Biochemist: What is the starting design, and how does it sit on its target, an MPN domain-containing protein from Sphingomonadaceae?

The target sequence: MSSIPVAPPRAAFRKLDAEHVAIALFAPIRDLATEVAMFAYVDSDWRLLGVRTRPSNETGTVDVPIRAIVADALVFDAAGVVMAHNHPSGDPTPSEGDRALTRRLARALDGVGVRLIDHLVLAGPETASFRRIGLL

The 64-residue starting minibinder: MTELEIYQYAIDAVITGEEKDIRRLAKVVVENKPSDKVLSQILNLLPTMDIFVKRRVVELLRQN

A model of the two together, with the target as the first chain:
């Protein structure tokens, strides 16, 4: 039997490598009355580098500033991005706007060597995953 | 300060694990008194943290 003293590690988010971990990270937006998006940036080992929160409805437009999301990915030196947004309606079904935005963002990130890992829709008790339903 | 902004302080503290960031989170929580739901969500991030950091955050939150 042995007890090995552990050097004090940095208190880092270990890995964002399971859906339940991502759901827990994004939980604060699930029940908000307005649509909000969160973007988690990870390295090639799935370690969390940073998080950004953005309203998904900017001044009455549905276009997300993809340039800003790409810039954040480069600032963090990210290998991947996991994003989420909520549907206050409780319906997790991605809209056509959600699908179009996700395709555009994935292409833009891919162009700079960053993978859009998944897009989660948090709606009441339900969570939809773009990757699991074949939209990524 | 919104509850999402308070939560961001928790995320930053989890990412760095540094004492200064943990103290900053505690100060923000004391000053802004977020809902029990947000406090629970912050505590849910802590299982990914070192045991000493987790204990320190819990101690600071209990002072309020």
């Amino acid at each position: 039997m042995s007890s090995i003293p552990v050097a004090p590690p940095r208190a880092a988010f270990r890995k964002l490598d399971a859906e339940h971990v991502a759901i827990a990270l994004f939980a604060p937006i699930r029940d908000l009355a307005t649509e909000v998006a969160m973007f988690a940036y990870v390295d090639s080992d799935w370690r969390l580098l940073g998080v950004r929160t953005r309203p998904s409805n900017e001044t009455g437009t549905v276009d997300v500033p993809i340039r800003a999301i790409v810039a954040d990915a480069l600032v963090f030196d990210a290998a991947g991005v996991v994003m989420a947004h909520n549907h206050p309606s409780g319906d997790p079904t991605p809209s056509e706007g959600d699908r179009a935005l996700t395709r555009r963002l994935a292409r833009a990130l891919d162009g700079v060597g960053v993978r859009l890992i998944d897009h989660l829709v948090l709606a009441g008790p339900e969570t939809a995953s773009f990757r699991r339903i074949g939209l990524l | 300060m919104t509850e999402l902004e308070i939560y961001q302080y928790a995320i930053d503290a989890v990412i760095t694990g540094e004492e200064k960031d943990i103290r900053r989170l505690a100060k923000v929580v004391v000053e802004n008194k977020p809902s029990d739901k947000v406090l629970s969500q912050i505590l849910n991030l802590l299982p990914t943290m070192d045991i000493f950091v987790k204990r320190r955050v819990v101690e600071l939150l209990r002072q309020n």

Structural biologist: All structures and binding effects here come from computed models of the complex, not from measurements. On binder helix 1, Leu4 and Tyr7 lie against target Pro28, Ile11 against Leu25 and Val51, and Ile15 against Leu48, Leu49 and Gly50. Binder Tyr7, Gln8 and Val14 hydrogen-bond to the target backbone. On helix 3, Lys37 forms a salt bridge with target Asp31, Gln41 meets Ala27 and Pro28, and Thr48 meets Phe13.

Biochemist: What does D50N do in the binder loop after helix 3?

Structural biologist: The modelled interface improves, making this design the current lead. Asp50 only grazes target Pro9 and Ala11, whereas Asn50 makes a main-chain hydrogen bond with Ala12. Binder Tyr7 and Thr48 also gain bonds to the backbone of target Ala24 and Arg14, so the neutral amide may help the neighbouring segments settle.

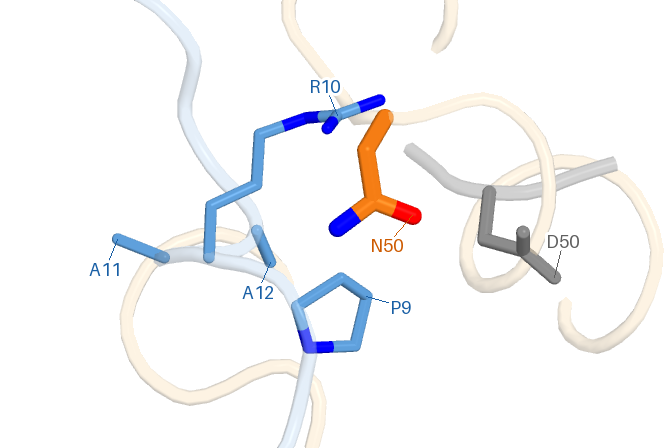
D50N near target Pro9 to Ala12, with the old side chain gray, the new one orange and target residues blue. The close-ups each come from a single predicted structure, whose polar contacts are dashed; only those that persist from model to model count as bonds in the text.

Biochemist: And I15M, on helix 1?

Structural biologist: Predicted affinity is much lower. Ile15 covers target Leu48, Leu49 and Gly50, but with methionine the binder cannot be placed reliably. The patch may need a branched shape, though there are no new contacts to judge by.

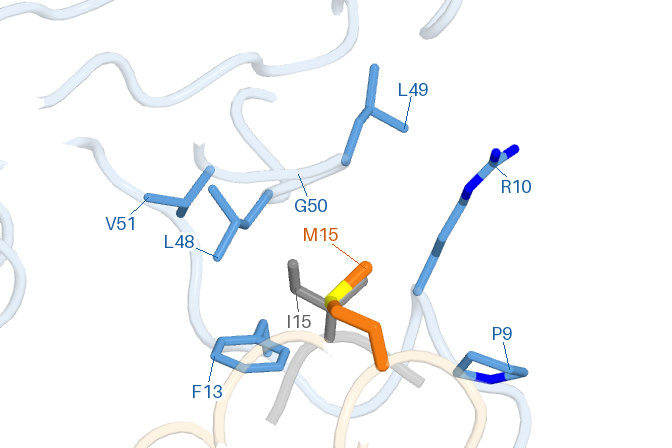
I15M beside target Phe13, Leu48, Leu49 and Gly50.

Biochemist: What about its neighbour, with V14W?

Structural biologist: The modelled interface deteriorates. Tryptophan reaches target Val21, Leu25 and Leu48, but gives up valine's packing and backbone hydrogen bond with target Phe13. Binder Thr48 loses Phe13 too, suggesting the ring displaces more than it contributes.

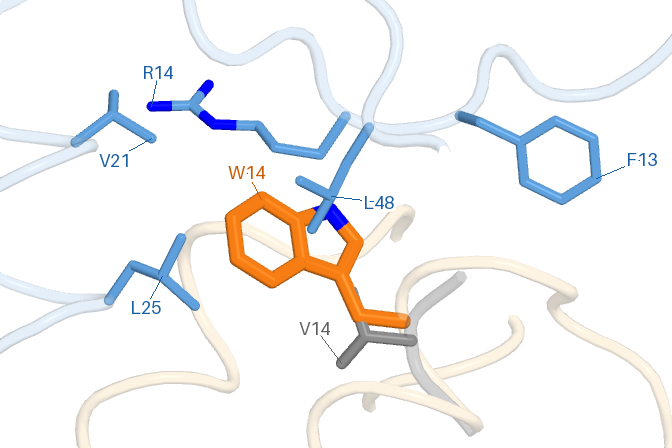
V14W with target Phe13, Val21, Leu25 and Leu48.

Biochemist: How does T48I fare on helix 3?

Structural biologist: It lowers predicted affinity. Isoleucine keeps threonine's contacts and adds packing against target Arg14, but binder Val14 and Asn50 lose their backbone bonds to target Phe13 and Ala12. Those losses probably outweigh the gain.

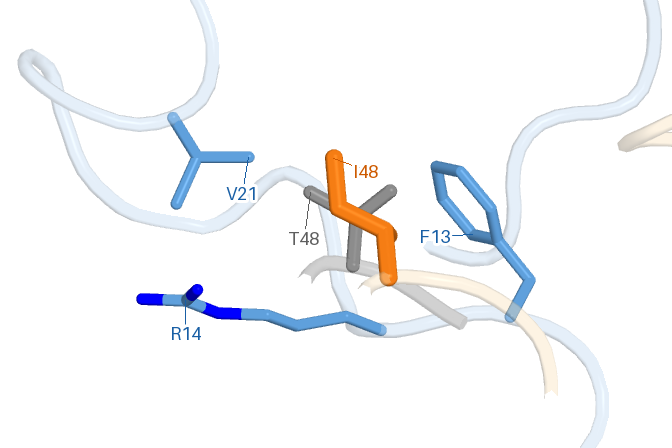
T48I with target Phe13, Arg14 and Val21.

Biochemist: And an aromatic there, T48F?

Structural biologist: Predicted affinity is again lower than the current lead's. The ring rests on target Arg14 and Val21, without threonine's Phe13 contact or Arg14 backbone bond. Both substitutions cost binder Val14 its bond to target Phe13, so a larger hydrophobe here may disturb that target loop.

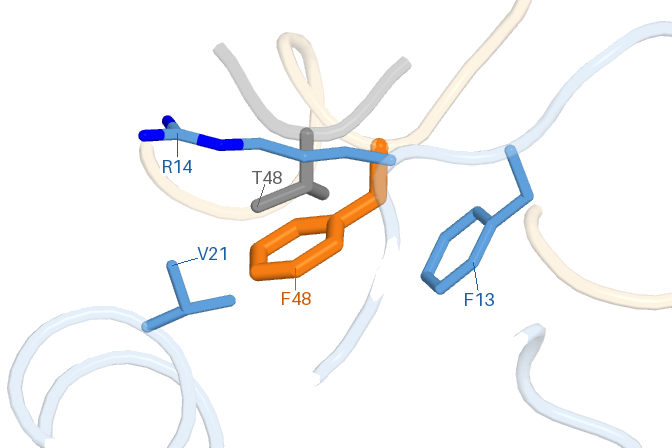
T48F with target Phe13, Arg14 and Val21.

Biochemist: What happens with N50Q?

Structural biologist: The modelled interface deteriorates sharply. Glutamine merely brushes target Pro9, the backbone bond to Ala12 is gone, and binder Tyr7, Val14 and Leu45 lose contacts too. An extra methylene seems to fit this loop poorly.

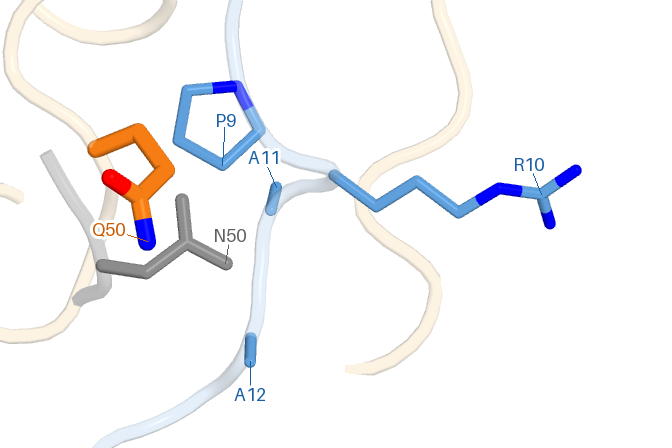
N50Q near target Pro9 to Ala12.

Biochemist: What about M49F, on helix 3?

Structural biologist: Predicted affinity is higher, and the substitution joins D50N in the current lead. Methionine hardly reaches target Ala12 and Arg14. Phenylalanine nestles among target Arg14, Leu16, Val21, Leu25 and Leu48 and makes a main-chain bond with Arg14. The binder shifts, and its Val14 and Thr48 let go of target Phe13, but filling this largely hydrophobic site apparently more than compensates.

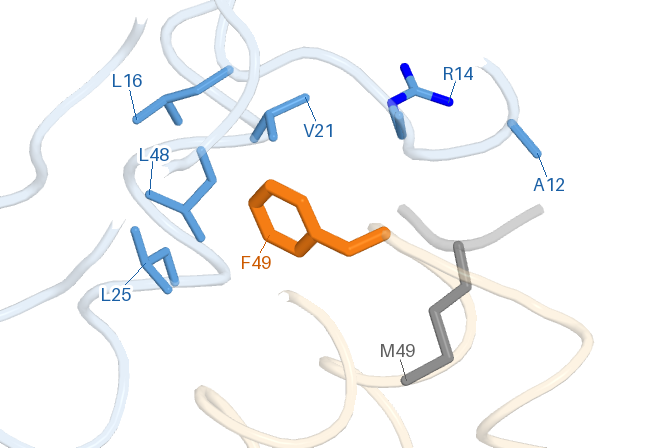
M49F among target Arg14, Leu16, Val21, Leu25 and Leu48.

Biochemist: How does Y7W compare, on helix 1?

Structural biologist: Predicted affinity is about the same, so Tyr7 stays. Either ring covers target Leu25 and Pro28 and bonds to the Leu25 backbone. The bond to target Ala24 goes, as does binder Gln41's contact with Pro28, at little apparent cost.

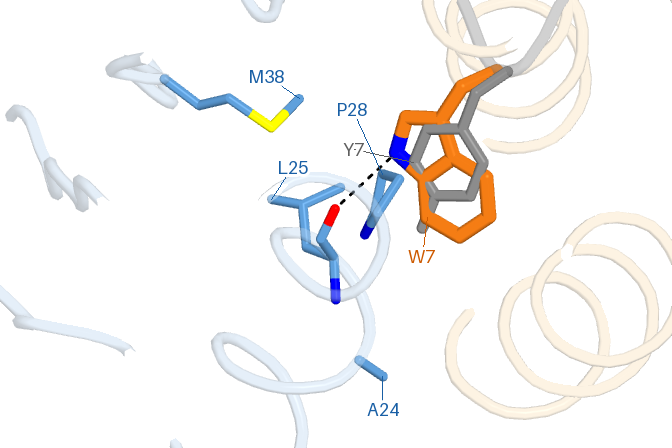
Y7W with target Ala24, Leu25 and Pro28.

Biochemist: And Q8Y beside it?

Structural biologist: That gives far lower predicted affinity. In the current lead Gln8 only skims target Val51 and Thr53, yet tyrosine leaves no dependable binding pose. The ring may lack room, but the contacts don't establish that.

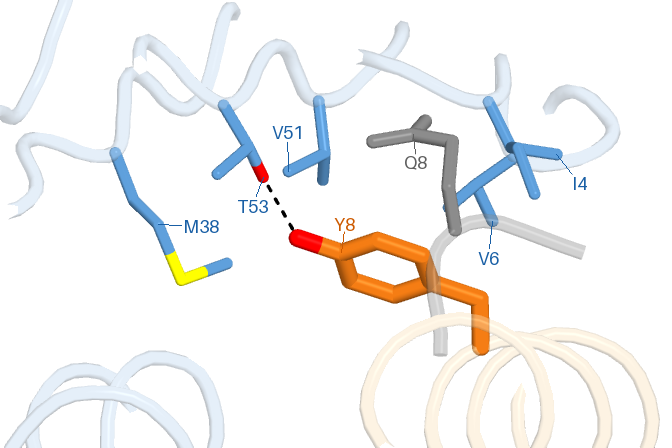
Q8Y near target Met38, Val51 and Thr53.

Biochemist: What does P47A do?

Structural biologist: It improves the modelled interface and is carried forward with D50N/M49F. Neither residue touches the target consistently, so contacts don't explain this. Alanine may simply suit helix 3 better, since proline lacks a backbone amide hydrogen.

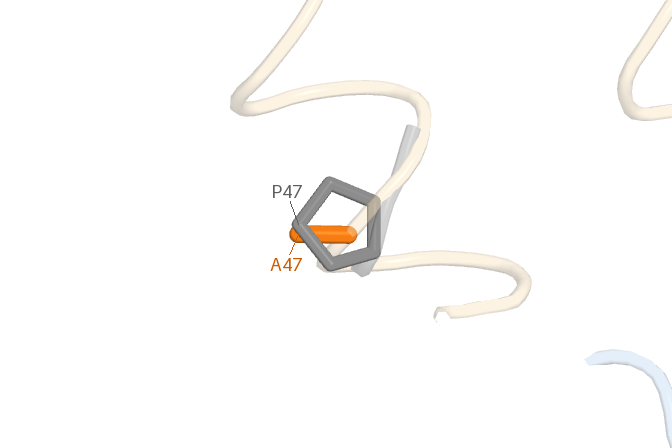
P47A, with no target residue close enough to be drawn.

Biochemist: What if aspartate returns, with N50D?

Structural biologist: Predicted affinity is essentially unchanged, and the current lead keeps Asn50. Both residues contact target Phe13, and aspartate adds packing and a salt bridge with target Arg10. Asparagine's earlier advantage may depend on the pose, which has since shifted.

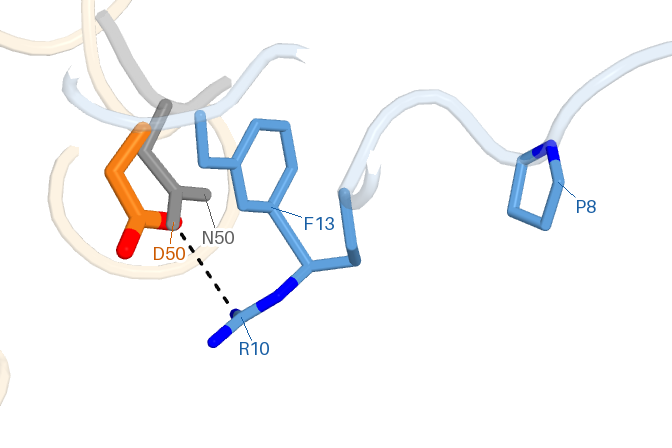
N50D with target Pro8, Arg10 and Phe13.

Biochemist: How about a polar substitution, I15Q?

Structural biologist: The modelled interface deteriorates greatly. Glutamine touches target Leu49 and bonds to its backbone, but abandons Leu48 and Gly50. Binder Phe49 also loses target Leu48. A hydrogen bond seems a poor exchange for that nonpolar cover.

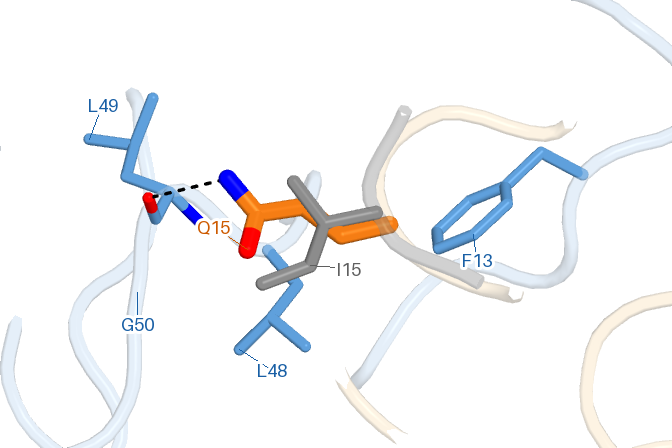
I15Q beside target Leu48, Leu49 and Gly50.

Biochemist: And the shorter amide, I15N?

Structural biologist: Predicted affinity is much lower here too. Isoleucine's packing gives way to glancing contacts with target Ala11, Phe13, Leu48 and Leu49, while binder Phe49 trades target Leu48 for Leu16. Asparagine is probably too short and polar for the patch.

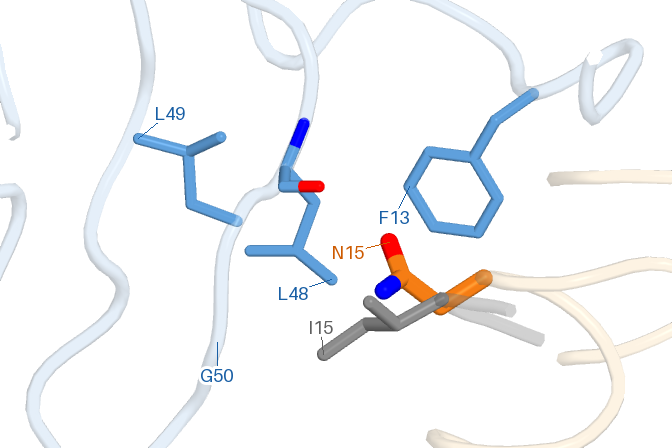
I15N beside target Phe13, Leu48 and Leu49.

Biochemist: What comes of Q41R, on helix 3?

Structural biologist: The modelled interface deteriorates. Arginine still lies on target Ala27 and Pro28 and adds a salt bridge to Asp31, while binder Phe49 loses target Leu48. Asp31 already pairs with binder Lys37, so another positive charge may offer little.

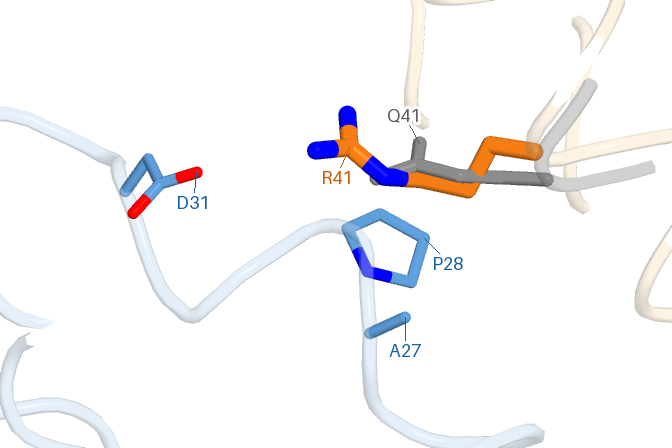
Q41R with target Ala27, Pro28 and Asp31.

Biochemist: And F52D, on helix 4?

Structural biologist: Predicted affinity holds roughly level, and Phe52 is retained. Aspartate drops the ring's contact with target Pro8, and binder Asn50 loses target Phe13, suggesting that neither contact contributes much.

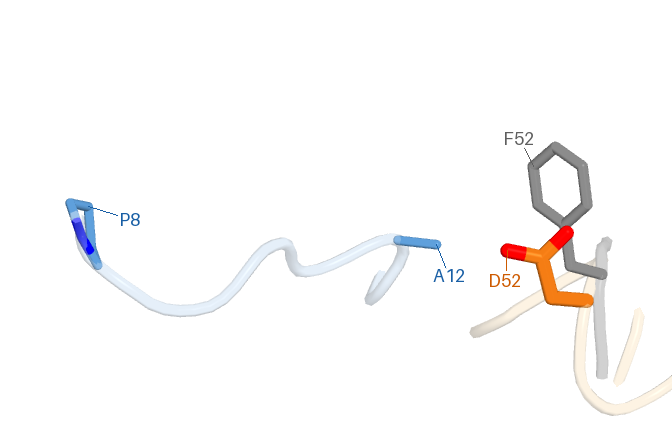
F52D near target Pro8 and Ala12.

Biochemist: What does N50L do in the loop?

Structural biologist: It makes predicted affinity far lower. Leucine touches target Phe13 just as asparagine does, so the contacts offer no explanation. Given the glutamine and aspartate designs, the loop may need a short polar residue to hold its shape.

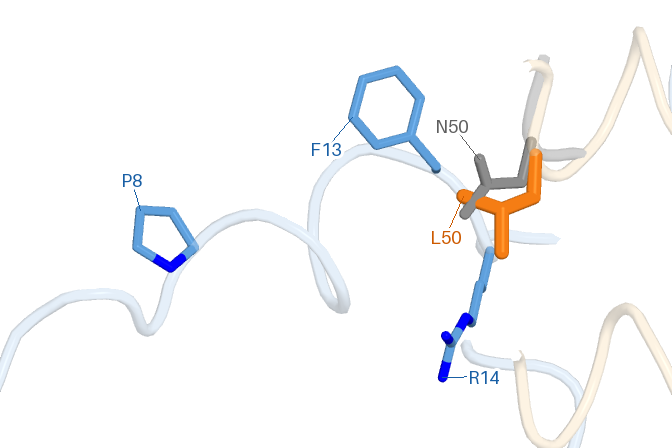
N50L near target Pro8, Phe13 and Arg14.

Biochemist: How does F52H fare?

Structural biologist: The modelled interface is about as good as before, and the current lead stands. As with aspartate, the contact with target Pro8 disappears, along with binder Asn50's contact with Phe13. Position 52 looks tolerant.

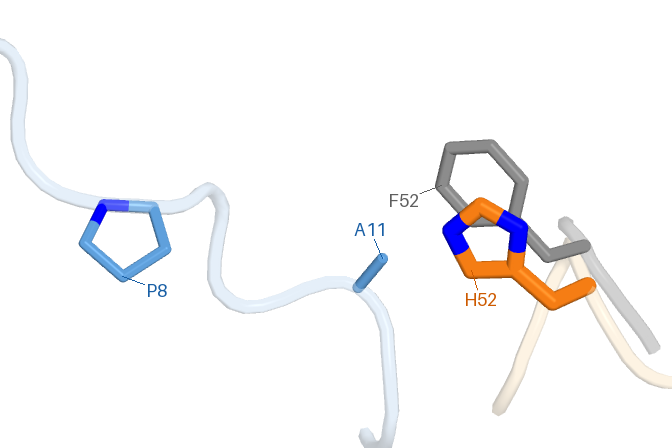
F52H near target Pro8 and Ala11.

Biochemist: And I15F?

Structural biologist: The modelled interface deteriorates badly. The ring keeps target Leu48 and Leu49 but loses Gly50, and binder Phe49 parts from target Leu48. New packing by binder Leu4, Val14 and Lys37 doesn't make up for it. Shape appears to matter here as well as hydrophobicity.

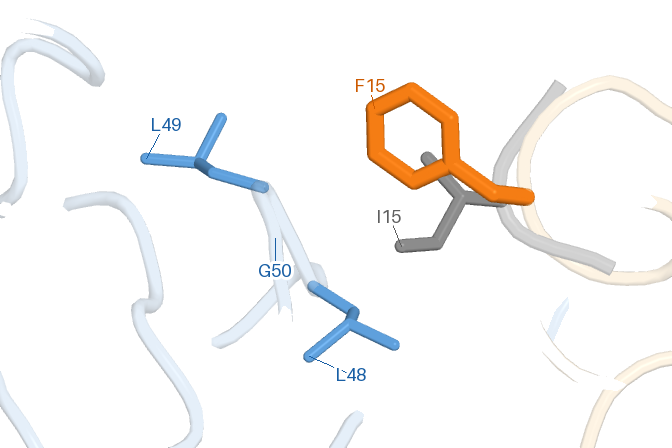
I15F beside target Leu48, Leu49 and Gly50.

Biochemist: Which design comes out best overall?

Structural biologist: The one carrying P47A/M49F/D50N, with much higher predicted affinity than the start and a confidently modelled interface.

Its sequence: MTELEIYQYAIDAVITGEEKDIRRLAKVVVENKPSDKVLSQILNLLATFNIFVKRRVVELLRQN

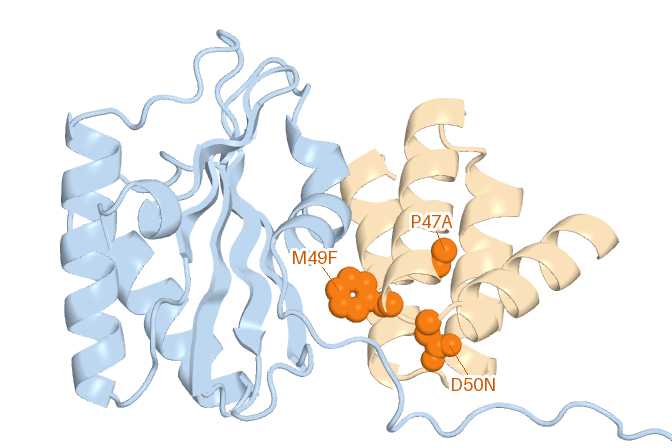
The whole final complex, with the target pale blue, the binder pale orange and the side chains that differ from the start as orange spheres.

Biochemist: So what does this target want from a binder?

Structural biologist: The predictions favor well-fitted hydrophobic packing: binder Phe49 among target Val21, Leu25 and Leu48, and Ile15 over target Leu48, Leu49 and Gly50. An aromatic hydrogen-bond donor at binder position 7 covers target Leu25 and Pro28. Binder Leu4, Ile11, Gln41 and Leu45 extend that packing and Lys37 pairs with target Asp31, though of these only Gln41 is varied.

On the binder, the models also prefer alanine to proline at 47 and a short polar asparagine or aspartate at 50, while 52 is permissive. They disfavor every replacement tried for Ile15, tyrosine at 8, arginine at 41 and, at least in the earlier pose, bulkier hydrophobes at 14 and 48. Above all, they favor keeping the packing around target Leu48 over adding a hydrogen bond or salt bridge at its expense.